User: The target is a bacterial DUF4242 domain-containing protein.

Target sequence: MYIVVEHTITNPDVFFGLASRVAEAPSGINALQFFPSVSKDRAVCLWEAKSIDALKGFLEHLTAQSSRNTYYTVDSTKAMGLPSKKSAA

Starting minibinder: MSREQERVIEEMEEVMEEMLRDMRRRGVSEREVRQIGMFMRMFLTYASLSENLRNLRRVLRLLREQRRRGRFSKRSMARLFGRMSRILKS

Predicted structure:
Amino acid sequence: MYIVVEHTITNPDVFFGLASRVAEAPSGINALQFFPSVSKDRAVCLWEAKSIDALKGFLEHLTAQSSRNTYYTVDSTKAMGLPSKKSAA
Amino acid sequence: MSREQERVIEEMEEVMEEMLRDMRRRGVSEREVRQIGMFMRMFLTYASLSENLRNLRRVLRLLREQRRRGRFSKRSMARLFGRMSRILKS
Repeated sequence: MYIVVEHTITNPDVFFGLASRVAEAPSGINALQFFPSVSKDRAVCLWEAKSIDALKGFLEHLTAQSSRNTYYTVDSTKAMGLPSKKSAA
Repeated sequence: MSREQERVIEEMEEVMEEMLRDMRRRGVSEREVRQIGMFMRMFLTYASLSENLRNLRRVLRLLREQRRRGRFSKRSMARLFGRMSRILKS
């Protein structure tokens, strides 16, 4: 499923320095899109994962010192602009 | 951010886009290309926060070397991001 994560970034140096750690996400947890704000105090991300709970299990520890996160599942039947699906299970 | 820092960041972005094109030519899946591209953009944001122009230039050189070697697996890219991050912290 597709999940949107909205970050309120409290520590930009820590948050944006996580790229190498995010690049090693477990199988089935995939970052797809990343939209940081110009002021670097917010970012919106699109993820693919089995559930919000699975994604939280990866992200909450990783971002605990740098952002507050909110999550919602995307209605993929009504969404526009989602990445093309070429992934296999 | 100074004009010089902006130019170095723009050069990094150009090299990263070339690497993504190289990956597509080598048959890397579009899914993996998008994932690595997203991490590159996240790193560019991190790099834009640096005030150390010397370290930014070192990162750019390392990025160009990685592209020249042509190794673009997920593992090799993760190692590259780690090395670049350590340079920016130094």

Expert: All structures and outcomes here come from computational prediction, not from an assay.

User: Is this binder improved by Q35→N/Y46→V?

Expert: It appears not; predicted binding worsens. In the binder's second helix, Q35 hydrogen-bonds to target N30, and Y46 lies against target F16 and G17. The variant has no reliable modelled pose. Shorter side chains may fail to reach these partners, but neither mutation can be blamed alone.

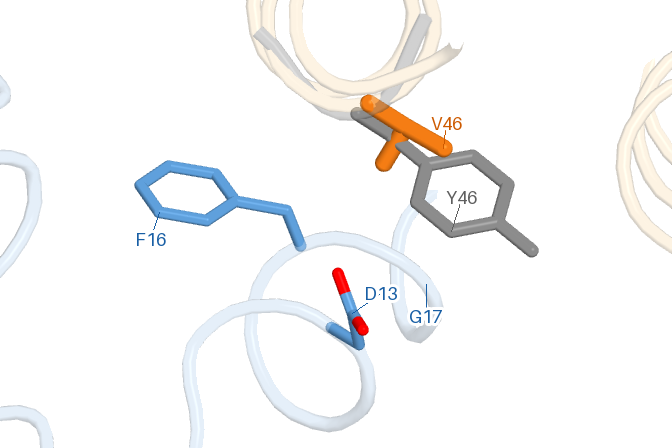
Y46→V beside target D13, F16 and G17, with the old side chain gray, the new one orange and target residues blue. Throughout, dashed lines are the polar contacts of just the one model drawn; the description keeps to bonds found in a majority of the models.

User: Would you tag the R34→Q variant as better, worse or a tie?

Expert: A predicted tie. R34, in helix 2, rests on target P83 and hydrogen-bonds to the S84 backbone, whereas glutamine only grazes target L32 and P83. Those arginine contacts seem dispensable.

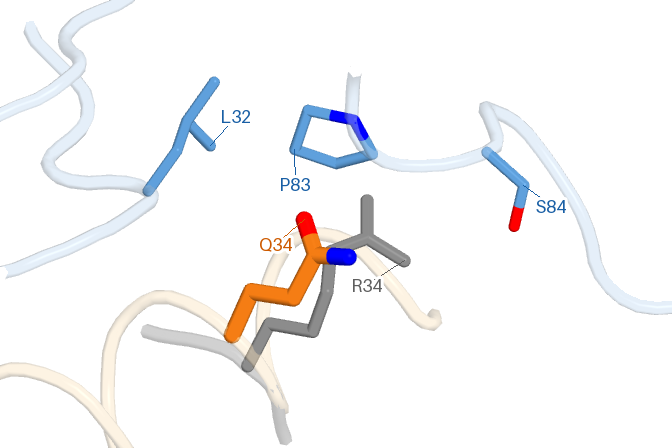
R34→Q with target L32, P83 and S84.

User: Is binding to the target worse or better with R31→H?

Expert: Neither; predicted binding is about the same. This helix 2 position trades a salt bridge with target E48 for a hydrogen bond and packing with target N30, while binder A78 gains contact with target A23. One polar interaction may substitute for another.

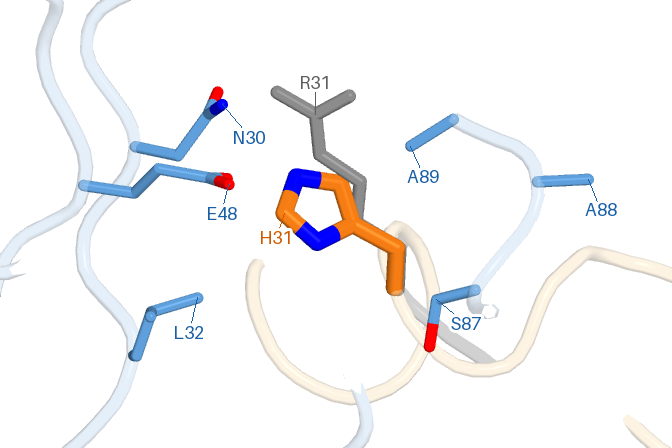
R31→H with target residues including N30, L32 and E48.

User: Which direction does binding move with V59→A/F81→L?

Expert: Sharply upward in the prediction, and this variant becomes the parent sequence. Position 59, in helix 3, has no stable target contact before or after. In helix 4, both phenylalanine and leucine at 81 sit against target S20. The contacts do not explain the gain, and neither mutation can take sole credit.

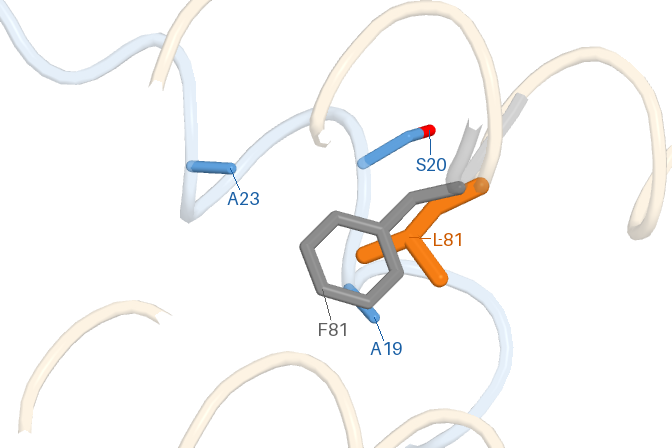
F81→L with target A19, S20 and A23.

User: Is N52→S deleterious to binding of the target?

Expert: Yes, it is predicted to be deleterious. Neither residue at this binder loop position makes lasting contact with the target, so the interface offers no explanation. Asparagine often supports turns and might help shape this loop.

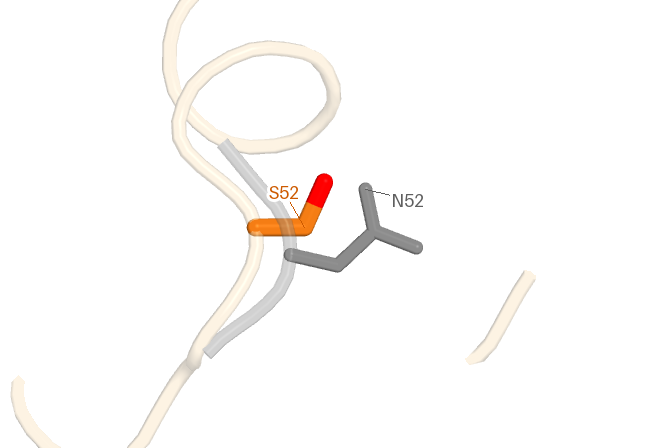
N52→S, with no target residue close enough to be drawn.

User: Might the Q35→D/K74→Y variant be expected to bind the target more poorly?

Expert: Yes, far poorer binding is expected. In the parent sequence, Q35 hydrogen-bonds to the backbone of target A31, and K74, in helix 4, brushes target A23 and N30. The variant cannot be placed with confidence. Aspartate's charge may be costly to bury, though the bulky tyrosine could also be responsible.

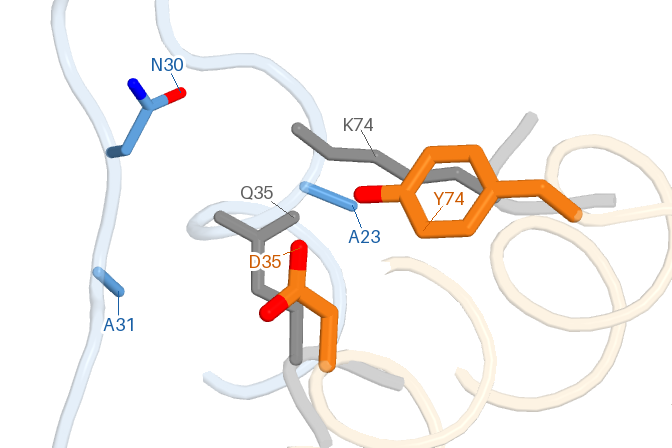
Q35→D/K74→Y with target A23, N30 and A31.

User: Is the binder improved by F43→V?

Expert: It appears not; modelled binding worsens greatly. F43, in helix 2, only skims target A19, yet with valine no dependable pose emerges. That light contact hardly explains the loss. The ring may support the binder's own fold, or the β-branched valine may weaken the helix.

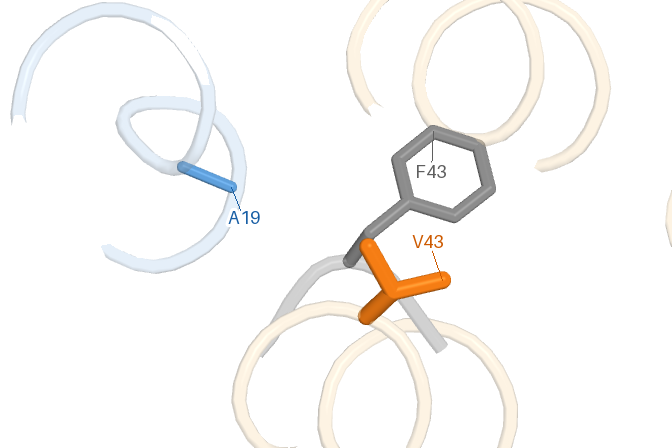
F43→V with target A19.

User: Better, worse or a tie for the T45→W variant?

Expert: Much worse, by prediction. T45, in helix 2, fits against target F16 and K40, and the tryptophan variant finds no convincing placement. A site that accommodates a small threonine probably lacks room for an indole ring.

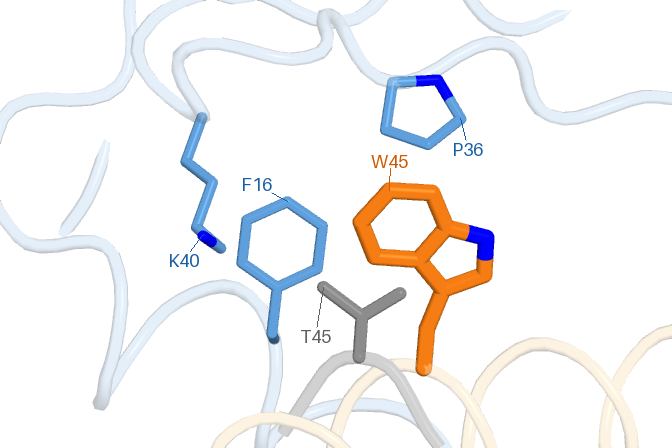
T45→W with target F16, P36 and K40.

User: Is binding worse or better with L49→K?

Expert: Predicted binding is worse. L49, in helix 2, nestles against target P12 and K40. Lysine keeps the K40 contact and forms a salt bridge with target D13, but loses P12. The new charge pair apparently does not repay the loss of leucine's nonpolar fit against the proline ring.

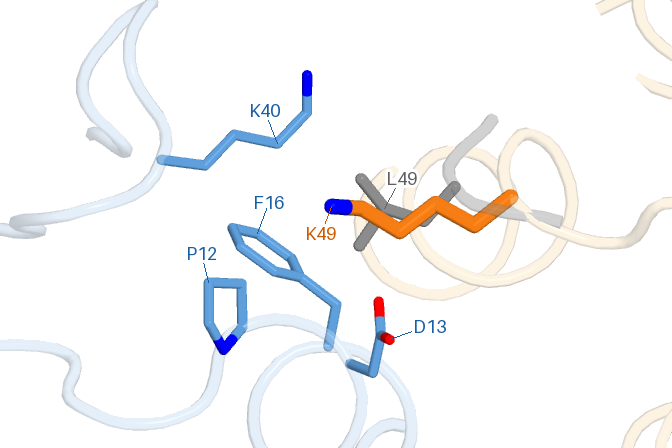
L49→K with target P12, D13, F16 and K40.

User: Which way does binding move with Q35→L?

Expert: Strongly upward in the model, making this the parent sequence, with V59→A/F81→L retained. Glutamine's hydrogen bond to the target A31 backbone gives way to leucine packing against target V22, A25 and W47. This hydrophobic patch plausibly suits a nonpolar side chain better than an amide.

The pose also shifts. Binder R31, R34 and M38 gain contacts with target N30, L32 and W47, respectively. Meanwhile, binder R31 loses its salt bridge to target E48, M38 leaves target Q33, and F39 leaves target A23.

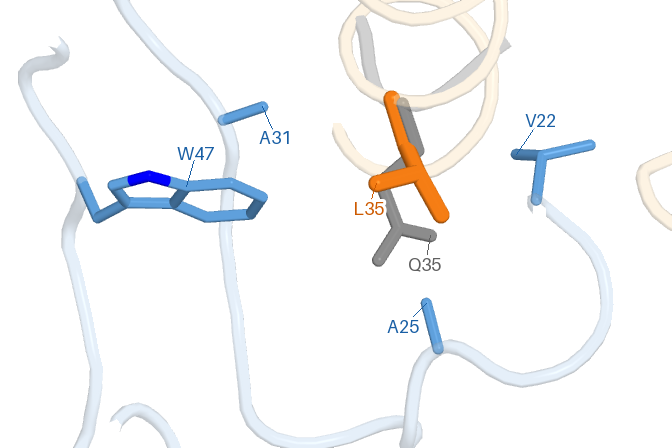
Q35→L with target V22, A25, A31 and W47, the old binder laid onto the new pose.

User: Is R31→M deleterious to binding?

Expert: Yes, severely so in the prediction. R31 now lies against target I29 and N30, and with methionine the binder's placement becomes uncertain. Since histidine is tolerated in the starting binder, this position may need a polar, hydrogen-bonding group more than arginine itself.

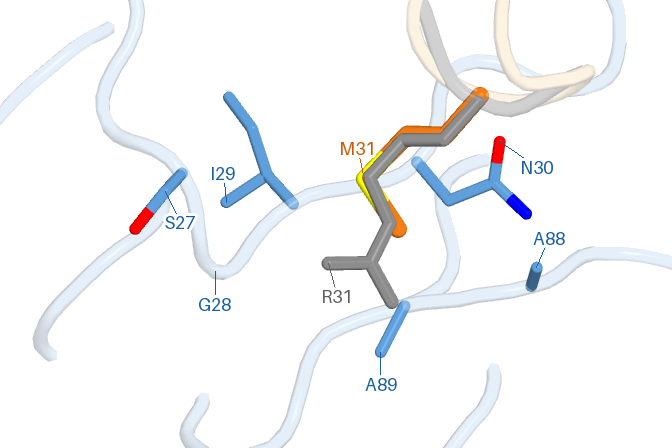
R31→M overlaid on the parent sequence's pose, with target residues including S27, G28, I29 and N30.

User: Might the R34→W/Y46→H variant bind more poorly?

Expert: Yes, much weaker binding is expected. In the parent sequence, R34 contacts target L32, and Y46 covers target D13, F16 and G17. The variant yields no trustworthy pose. Tryptophan may crowd its site, or the smaller histidine may cover less surface, but the two effects cannot be separated.

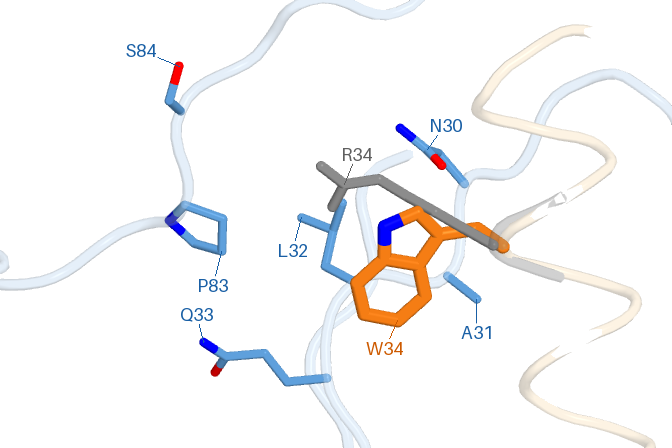
R34→W overlaid on the parent sequence's pose, with target residues including L32, Q33, P83 and S84.

User: Does R31→K/R75→L improve the binder?

Expert: It appears not; computed binding hardly changes. Lysine at 31 keeps the contact with target N30, though not I29, consistent with a preference for polar side chains here. Position 75, in helix 4, only grazes target A23 as either arginine or leucine.

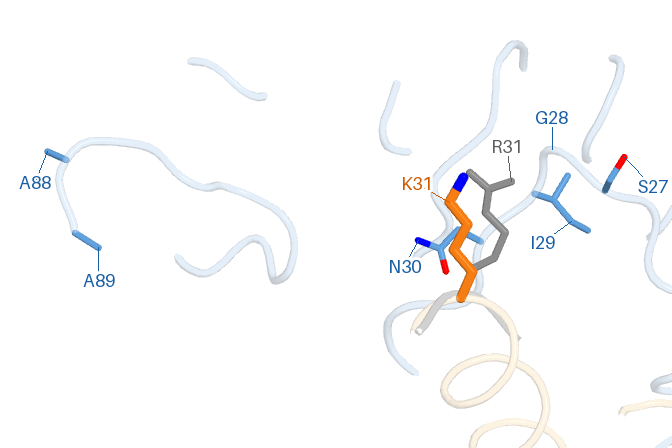
R31→K with target residues including S27, G28, I29 and N30.

User: How would you tag R34→I/L49→N: better, worse or tie?

Expert: Worse, by a wide predicted margin. Isoleucine at 34 preserves the contact with target L32. Asparagine at 49 replaces packing against target P12, D13 and K40 with a hydrogen bond to K40. Elsewhere, binder R31 regains its salt bridge with target E48, M42 exchanges target L18 for F15, and binder F39 and R41 lose target F58 and F34, respectively. Together with L49→K, this suggests that nonpolar packing at 49 matters, although R34→I may contribute.

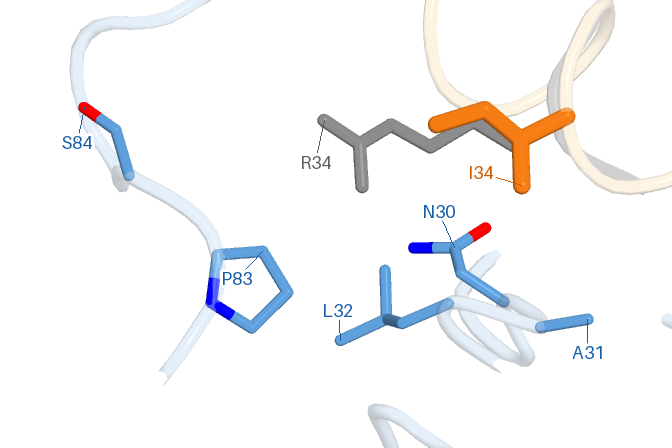
R34→I with target N30, A31, L32, P83 and S84.

User: Is binding worse or better with R41→S?

Expert: Neither; it is essentially unchanged in the model. Both residues at this helix 2 position touch target F34, and binder M42 gains contact with target A19. Arginine's length and charge seem unnecessary here, and the parent sequence stays as it is.

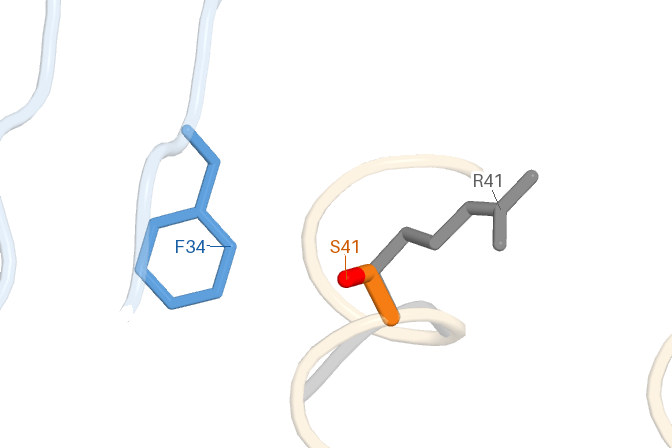
R41→S with target F34.

User: Which direction does binding move with F39→G?

Expert: Upward, as predicted, so the mutation joins the parent sequence. F39, in helix 2, presses against target A19, R21, V22, F58 and L62, while glycine scarcely reaches A19 and V22. However, binder R31 gains hydrogen bonds to the backbone of target A25, P26 and I29. Binder L35 loses target W47, L81 loses target A19, and K74 loses its hydrogen bond to the target A25 backbone. Removing the ring may let the helix settle so that R31 engages the target loop, outweighing those losses.

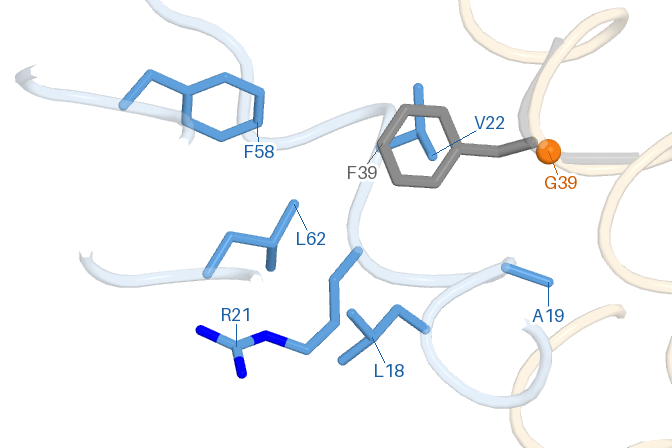
F39→G with target L18, A19, R21, V22, F58 and L62.

User: Which design is best overall, and what does this target want from a binder?

Expert: The best carries Q35→L/F39→G/V59→A/F81→L. It has a confidently modelled interface and is predicted to bind far better than the starting binder.

Final sequence: MSREQERVIEEMEEVMEEMLRDMRRRGVSEREVRLIGMGMRMFLTYASLSENLRNLRRALRLLREQRRRGRFSKRSMARLLGRMSRILKS

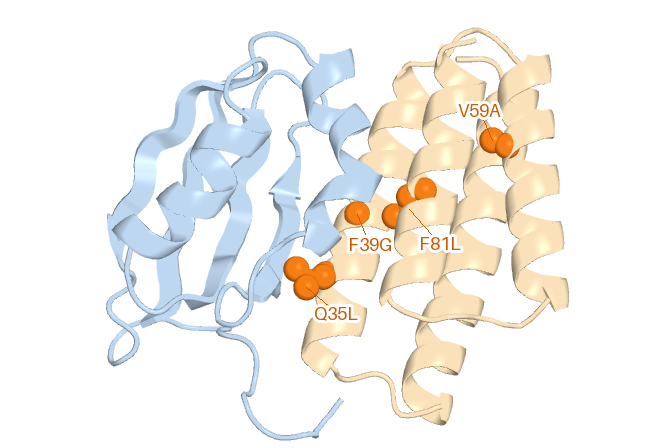
The whole final complex, with the target pale blue, the binder pale orange and side chains that differ from the start as orange spheres.

The predictions favor a largely nonpolar face on binder helix 2. Leucine at 35 meets target V22 and A25, with glycine preferred over phenylalanine one turn along at 39. Binder M38 and M42 both contact target V22 and F34, though no variant tests them. Further along, the predictions favor a small residue at 45 against target F16 and K40, and leucine at 49 against target P12. Tyrosine at 46 looks worth keeping, on evidence from paired mutations only.

At binder position 31, they favor a polar hydrogen-bond donor beside target N30, with arginine also reaching the loop backbone. Binder A59 and L81 are favored as a pair, while 34 tolerates glutamine and 41 tolerates serine. The predictions argue against methionine at 31, tryptophan at 45, polar replacements at 49 and, less certainly, short polar residues at 35. They also favor keeping binder F43 and N52, even though these make little or no contact with the target.